Scientist: The target is the ribonuclease P protein component from Thermodesulfobium.

Target sequence: MIHKSALISNSKEILRVFNSKKREGHYVNIFYRPSLYSRVCVIVSKKVSKSSVKRNYMKRFIKSFFIMDFLYNTDRRNFFDIIILVKKPFCKTNKGEVYQELKRLCKDL

Starting minibinder: LDELERLLRRTQRAERAGDRRRARRLLRRLNRRAARTFERMARGDPAEEAEAATEEGDRRRMRRMQRVLEQILELDYQLYPELHQ

Folding the sequences together gives this model.
Amino acid sequence: MIHKSALISNSKEILRVFNSKKREGHYVNIFYRPSLYSRVCVIVSKKVSKSSVKRNYMKRFIKSFFIMDFLYNTDRRNFFDIIILVKKPFCKTNKGEVYQELKRLCKDL
Amino acid sequence: LDELERLLRRTQRAERAGDRRRARRLLRRLNRRAARTFERMARGDPAEEAEAATEEGDRRRMRRMQRVLEQILELDYQLYPELHQ
């Protein structure tokens, strides 16, 4: 199956996930809802950064995290539709903090 | 990342040739290598930071890494369809 099958693209499904469980961090919030297989929606608004280059960078980093932690992680027993909402900008110098935050927020899922 | 991309191409060639046993073996190595590379890039390990010293360099490496991970996912679906129902 192509990588597009791991993306939540239906607005009705996105709303259901937003109204489900939530975990909050400093840089991101995670919304999640049980599912048969894991899918992701990464949201970076123009309010966080007006630069499309910076927004795309943040989306790529978070999507890469999702692929490694939710799709390739063979230890997972539960699967989720997940929304990762970026609320503070990050770049090269502090992406390590975001990585550790994502690991913490997704622990025990 | 160059080594990861070369391993990806070898795995893709094995898959296209129909050598499923070799392709699956290579895919396992590819997954391990990709996990290490991404983790180092995400944490800013010195081995990865040398090539990504600038913001532009870091952006290019992240784009390359994302492309590799997406292609590995495609291979996983092709070689292990029973795991992706």
């Amino acid at each position: 199956m192509i990588h597009k099958s791991a993306l939540i693209s239906n607005s009705k499904e996105i709303l259901r996930v937003f109204n489900s469980k939530k975990r909050e961090g400093h840089y991101v919030n995670i919304f999640y809802r049980p599912s048969l297989y894991s899918r992701v929606c990464v949201i970076v608004s123009k309010k966080v950064s007006k630069s499309s280059v910076k927004r795309n960078y943040m989306k790529r980093f978070i999507k890469s995290f999702f692929i490694m932690d939710f799709l390739y992680n063979t230890d997972r027993r539960n699967f989720f539709d997940i929304i990762i909402l970026v609320k503070k900008p990050f770049c090269k110098t502090n992406k390590g903090e975001v990585y550790q935050e994502l690991k913490r927020l997704c622990k025990d899922l | 990342l160059d080594e990861l991309e070369r391993l990806l191409r070898r795995t893709q060639r094995a898959e296209r040739a129909g050598d499923r046993r070799r392709a699956r073996r290579l895919l396992r190595r590819l997954n391990r290598r990709a996990a290490r590379t991404f983790e180092r890039m995400a944490r800013g390990d010195p081995a990865e930071e040398a090539e990504a010293a600038t913001e532009e360099g870091d952006r290019r490496r992240m784009r390359r890494m994302q492309r590799v991970l997406e292609q590995i996912l495609e291979l996983d679906y092709q070689l292990y369809p029973e795991l992706h129902q």

All structures and binding outcomes here are computed, not measured.

The first variant changes the binder's aspartate 58 and arginine 63 to tyrosine. Asp58 hydrogen-bonds to target Tyr57 and forms a salt bridge with Lys95, while Arg63 lies against the like-charged target Arg60. Is this predicted to improve, impair or maintain binding?

Colleague: It is predicted to impair it severely, and no reliable bound arrangement emerges. Losing the salt bridge may matter, but the two substitutions can't be separated here.

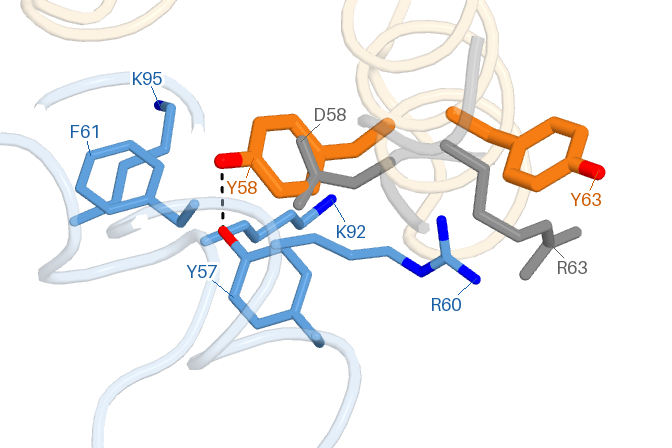
Aspartate 58 and arginine 63 to tyrosine near target Tyr57, Arg60 and Lys95, with old side chains gray, new ones orange and target residues blue. Here and below, any dashes link polar atoms that lie close in one sampled model; the discussion ignores those that don't recur across predictions.

Scientist: Binder Leu73 rests against target His3, Leu71 and Tyr72. Is leucine 73 to tyrosine stronger or weaker?

Colleague: It is predicted to be about on par. Tyrosine keeps those contacts and hydrogen-bonds to target Ser5, while binder Arg43 loses target Tyr99. We keep the starting design.

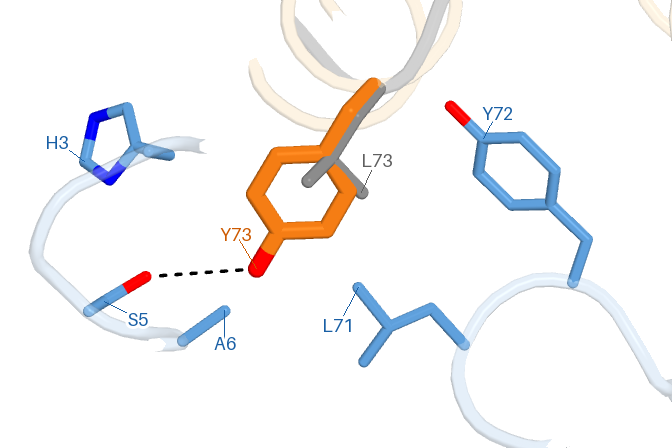
Leucine 73 to tyrosine, with target His3, Ser5, Leu71 and Tyr72.

Scientist: Ala53, in a binder loop, grazes target Lys92. Is alanine 53 to glutamate expected to bind more strongly?

Colleague: No, it is modelled to bind about as well. Glutamate also only grazes the lysine, forming no salt bridge, so alanine stays.

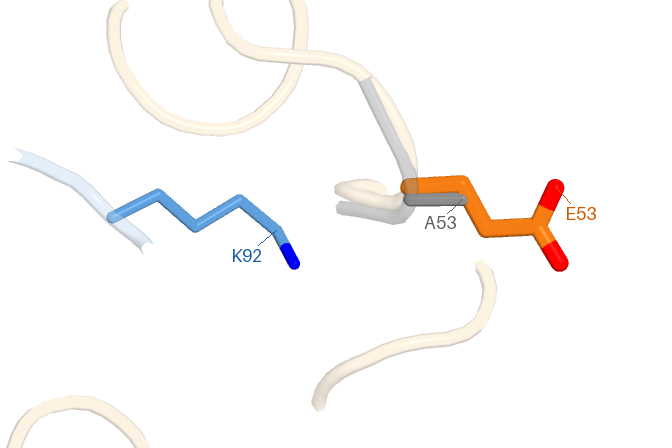
Alanine 53 to glutamate, with target Lys92.

Scientist: Ala42, in the binder's second helix, touches target Phe61 and Tyr99, and its backbone hydrogen-bonds to Gly96. Is alanine 42 to isoleucine an improvement?

Colleague: No, a predicted step backward, with no trustworthy placement on the target. The backbones come so close that a branched side chain probably doesn't fit.

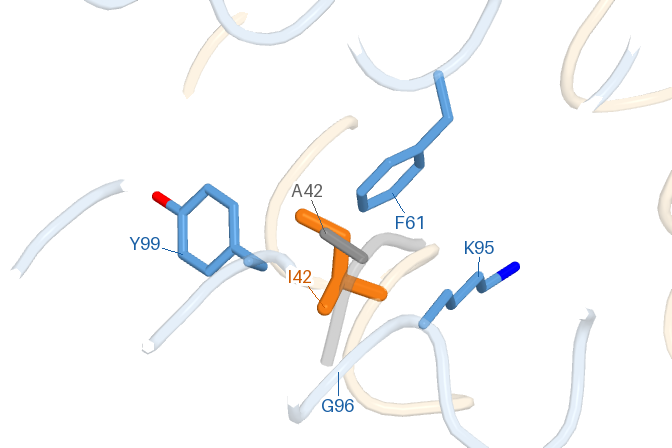
Alanine 42 to isoleucine, with target Phe61, Gly96 and Tyr99.

Scientist: Back to binder Asp58 in the third helix, beside target Tyr57, Lys92 and Lys95. Is aspartate 58 to threonine alone expected to bind more tightly or loosely?

Colleague: More loosely in the prediction, and the complex is uncertain. Neither threonine nor the earlier tyrosine carries a negative charge, which suggests these lysines favor a carboxylate.

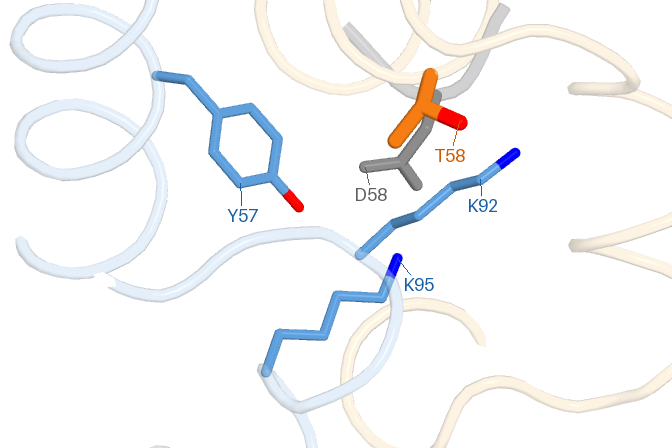
Aspartate 58 to threonine, with target Tyr57, Lys92 and Lys95.

Scientist: Binder Glu55 brushes target Cys91 and Lys92. What does glutamate 55 to glutamine do?

Colleague: It is expected to maintain binding. Glutamine settles against Cys91, and this peripheral charge seems dispensable. The starting design remains the best design so far.

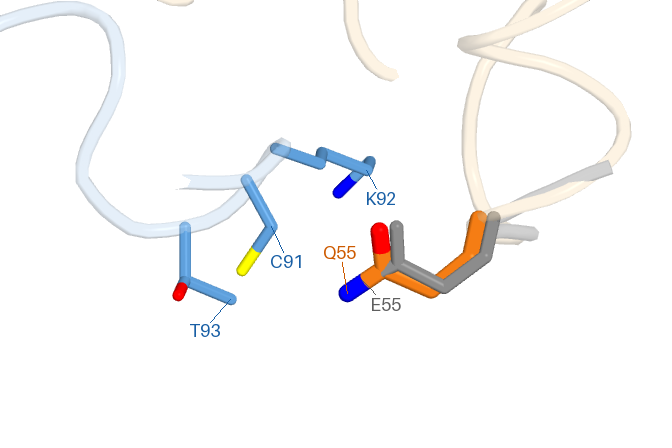
Glutamate 55 to glutamine, with target Cys91 and Lys92.

Scientist: Binder Arg59 lies along target Val53 and Tyr57. Is arginine 59 to serine stronger or weaker?

Colleague: Neither, by prediction. Serine hardly reaches target Tyr57 and Arg60, so the arginine's packing apparently contributes little. The substitution isn't kept.

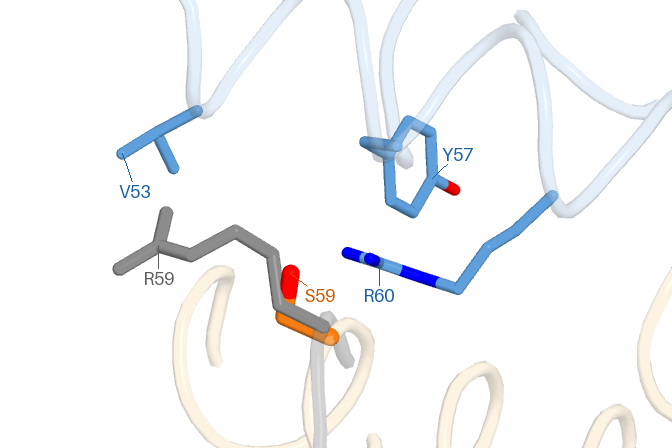
Arginine 59 to serine, with target Val53, Tyr57 and Arg60.

Scientist: Binder Glu70 only skims target Ile67. Is glutamate 70 to leucine predicted to be a stronger binder?

Colleague: No, it is expected to bind similarly. Leucine packs against Ile67, but binder Leu73 loses target His3, perhaps offsetting that. Glutamate stays.

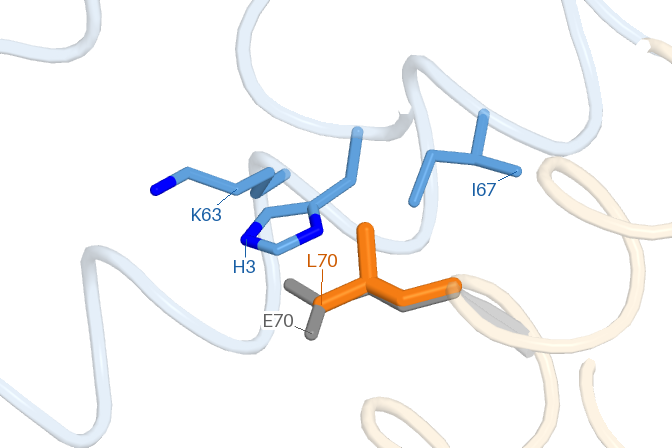
Glutamate 70 to leucine, with target His3 and Ile67.

Scientist: Next come glutamate 70 to tryptophan, by that same Ile67, and glutamine 85 to tyrosine, at the binder's tip where it just reaches target Tyr37. Is the pair an improvement?

Colleague: No, the prediction is roughly equal. Trp70 contacts target Ala6, Leu7 and Ile67, and Tyr85 meets Tyr37. Extra hydrophobic contact at these edges seems to buy little, and neither is retained.

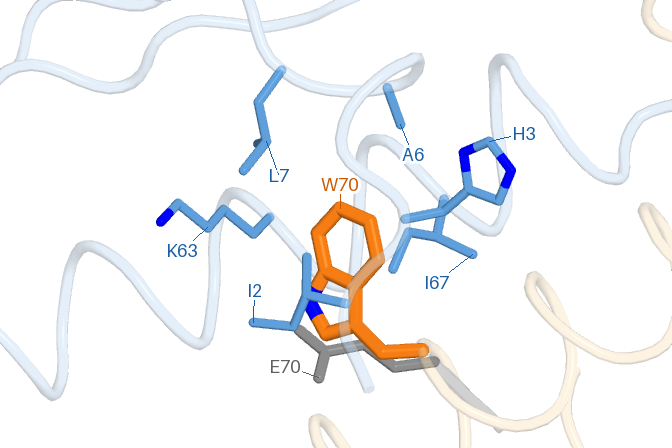
Glutamate 70 to tryptophan, with target Ala6, Leu7 and Ile67.

Scientist: Binder Arg43 leans on target Tyr99, while Asp76 has no consistent partner. With arginine 43 to leucine and aspartate 76 to glutamine, is predicted binding tighter or looser?

Colleague: Tighter, as modelled, making this the best design so far. Leu43 covers target Gly96, Tyr99 and Gln100, and Gln76 hydrogen-bonds to the backbone of target Leu71. Binder Glu39 also gains a hydrogen bond to Tyr99. Better packing and added polar contacts could both help, so neither substitution gets sole credit.

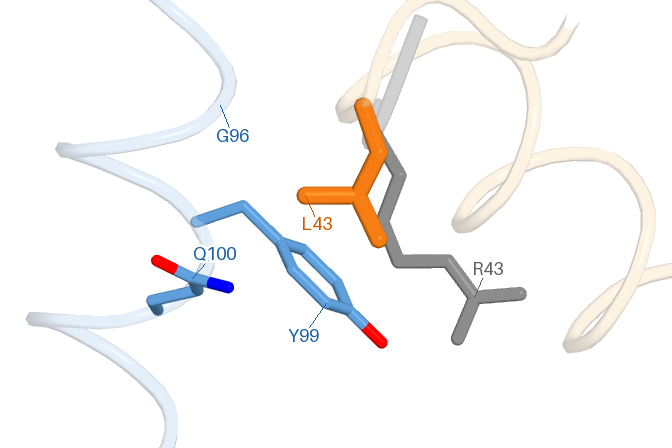
Arginine 43 to leucine, with target Gly96, Tyr99 and Gln100.

Scientist: Binder Leu69 touches target Ser64, Ile67, Met68 and Tyr72. How does leucine 69 to valine affect binding?

Colleague: Computed binding improves, so valine is carried forward. It keeps Ile67, Met68 and the backbone hydrogen bond to Tyr72, while binder Leu73 gains target Ile67. The smaller side chain may let the helix seat better.

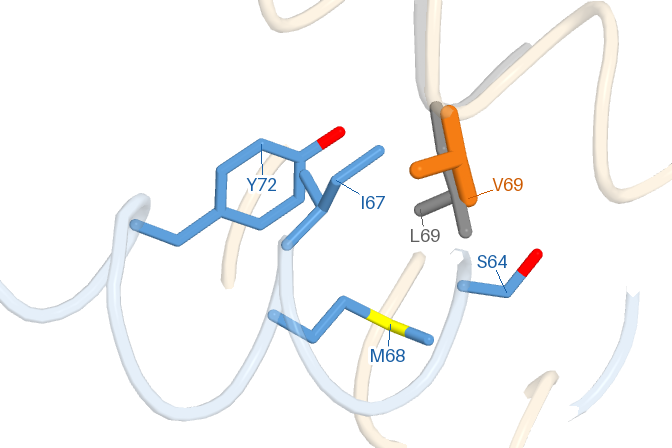
Leucine 69 to valine, with target Ser64, Ile67, Met68 and Tyr72.

Scientist: Binder Glu70 now sits against target Met1 and Ile2. Is glutamate 70 to aspartate stronger or weaker than the best design so far?

Colleague: Weaker, the prediction says. Aspartate hydrogen-bonds to Met1's backbone but loses Ile2, and binder Gln66 loses a hydrogen bond to target Arg60. Since leucine and tryptophan were tolerated earlier, reach may matter more than charge.

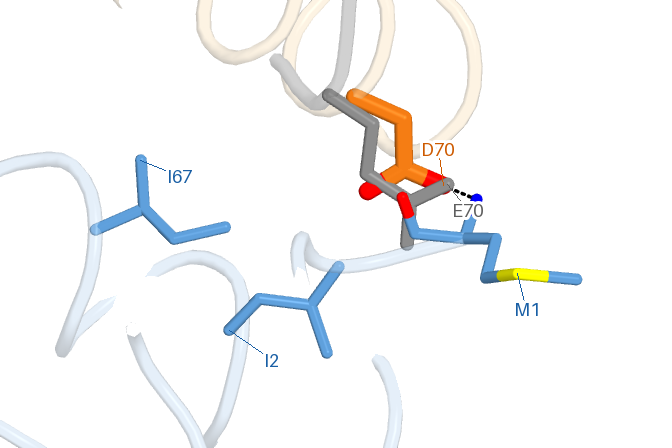
Glutamate 70 to aspartate, with target Met1, Ile2 and Ile67.

Scientist: Binder Ala34 scarcely meets target Met68 and Tyr72, and Glu39 hydrogen-bonds to Tyr99. Are alanine 34 to leucine and glutamate 39 to lysine expected to strengthen binding?

Colleague: No, the variant is predicted to be weaker and is dropped. Leu34 reaches Met68, but binder Val69 loses it, and Lys39 touches Tyr99 without the hydrogen bond. Either substitution could be responsible.

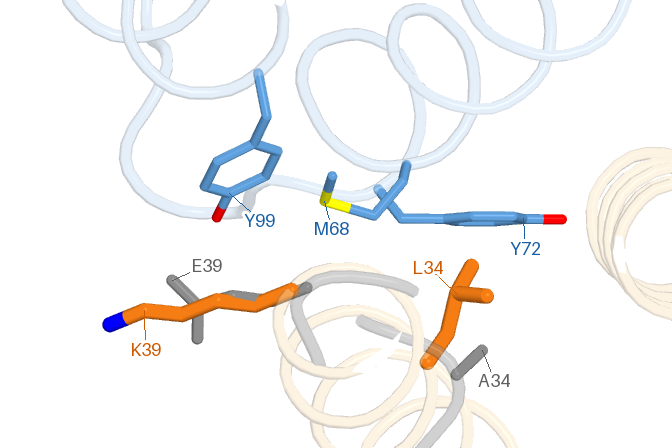
Alanine 34 to leucine and glutamate 39 to lysine, with target Met68, Tyr72 and Tyr99.

Scientist: Ile72, in the binder's third helix, presses on the target's Tyr72. Is isoleucine 72 to glycine an improvement?

Colleague: Yes, a predicted improvement, and it becomes the best design so far. Glycine hardly touches the ring and usually destabilizes helices, so the contacts don't explain this. Relief of crowding is one possibility.

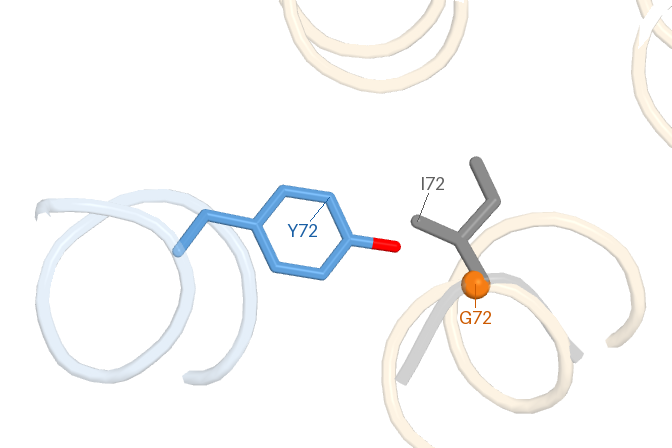
Isoleucine 72 to glycine, with target Tyr72.

Scientist: Binder Phe38 nestles among target Phe61, Ser64, Phe65, Met68 and Tyr99. Is phenylalanine 38 to isoleucine modelled to bind more tightly or loosely?

Colleague: Far more loosely by prediction, with no dependable complex, so phenylalanine stays. Isoleucine probably can't fill this aromatic-rich pocket as a broad, flat ring does.

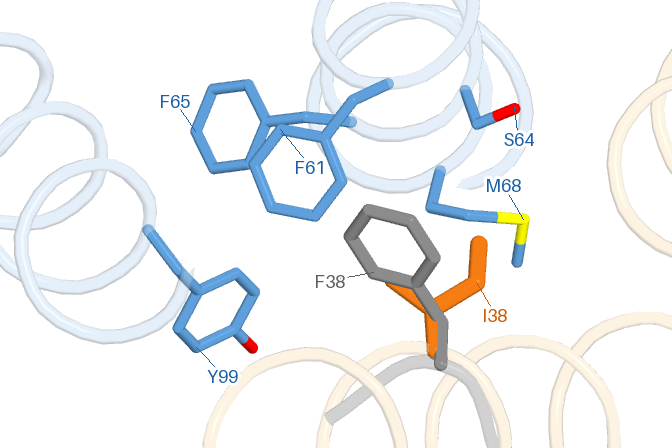
Phenylalanine 38 to isoleucine, with target Phe61, Ser64, Phe65, Met68 and Tyr99.

Scientist: Asn31, in the binder's second helix, contacts target Tyr72. What does asparagine 31 to arginine do?

Colleague: It is predicted to improve binding and is kept. Arginine also lies against Tyr72, possibly suiting the ring through its long chain and positive charge. Binder Val69 and Leu73 regain contacts with Tyr72, and binder Tyr77 meets target Ser5.

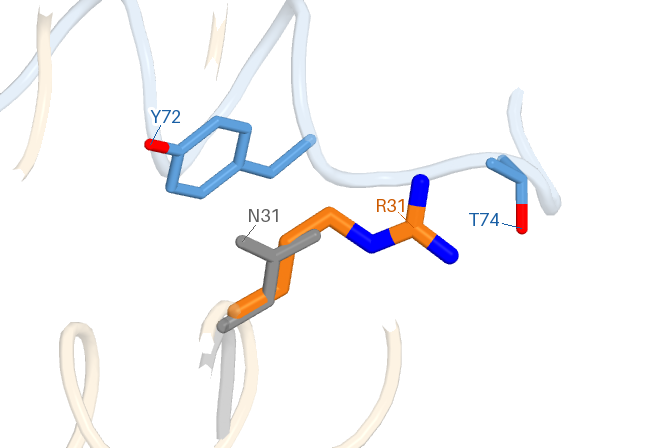
Asparagine 31 to arginine, with target Tyr72 and Thr74.

Scientist: Which design is best overall?

Colleague: That last one, carrying Arg31, Leu43, Val69, Gly72 and Gln76. It is predicted to bind far better than the start, with a confidently modelled interface.

Final sequence: LDELERLLRRTQRAERAGDRRRARRLLRRLRRRAARTFERMALGDPAEEAEAATEEGDRRRMRRMQRVVEQGLELQYQLYPELHQ

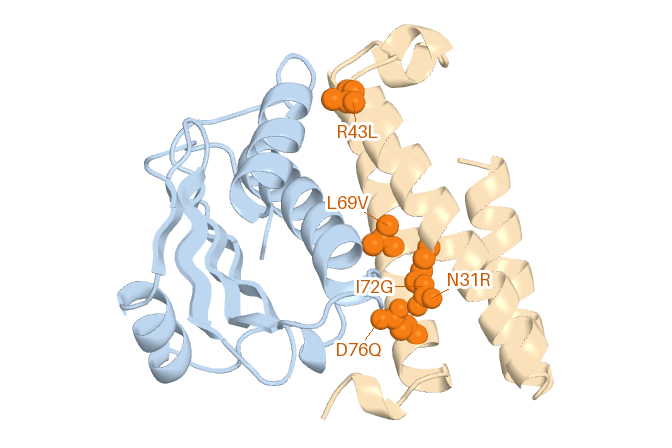
The final complex, with the target pale blue, the binder pale orange and side chains differing from the start as orange spheres.

Scientist: What does this target want from a binder?

Colleague: The predictions favor an aromatic ring at binder position 38, in the pocket around target Phe61 and Phe65, a small residue at 42 beside target Gly96, and aspartate at 58 facing target Tyr57 and Lys95. Around target Tyr72, they favor arginine at 31, compact valine at 69 and glycine at 72. Leucine at 43 and glutamine at 76 are favored as a pair.

They argue against isoleucine at 38 or 42, removing the charge at 58, shortening Glu70 to aspartate, and combining Leu34 with Lys39. The substitutions tried at 53, 55, 59, 73 and 85 make little predicted difference, so added contact alone is a poor guide.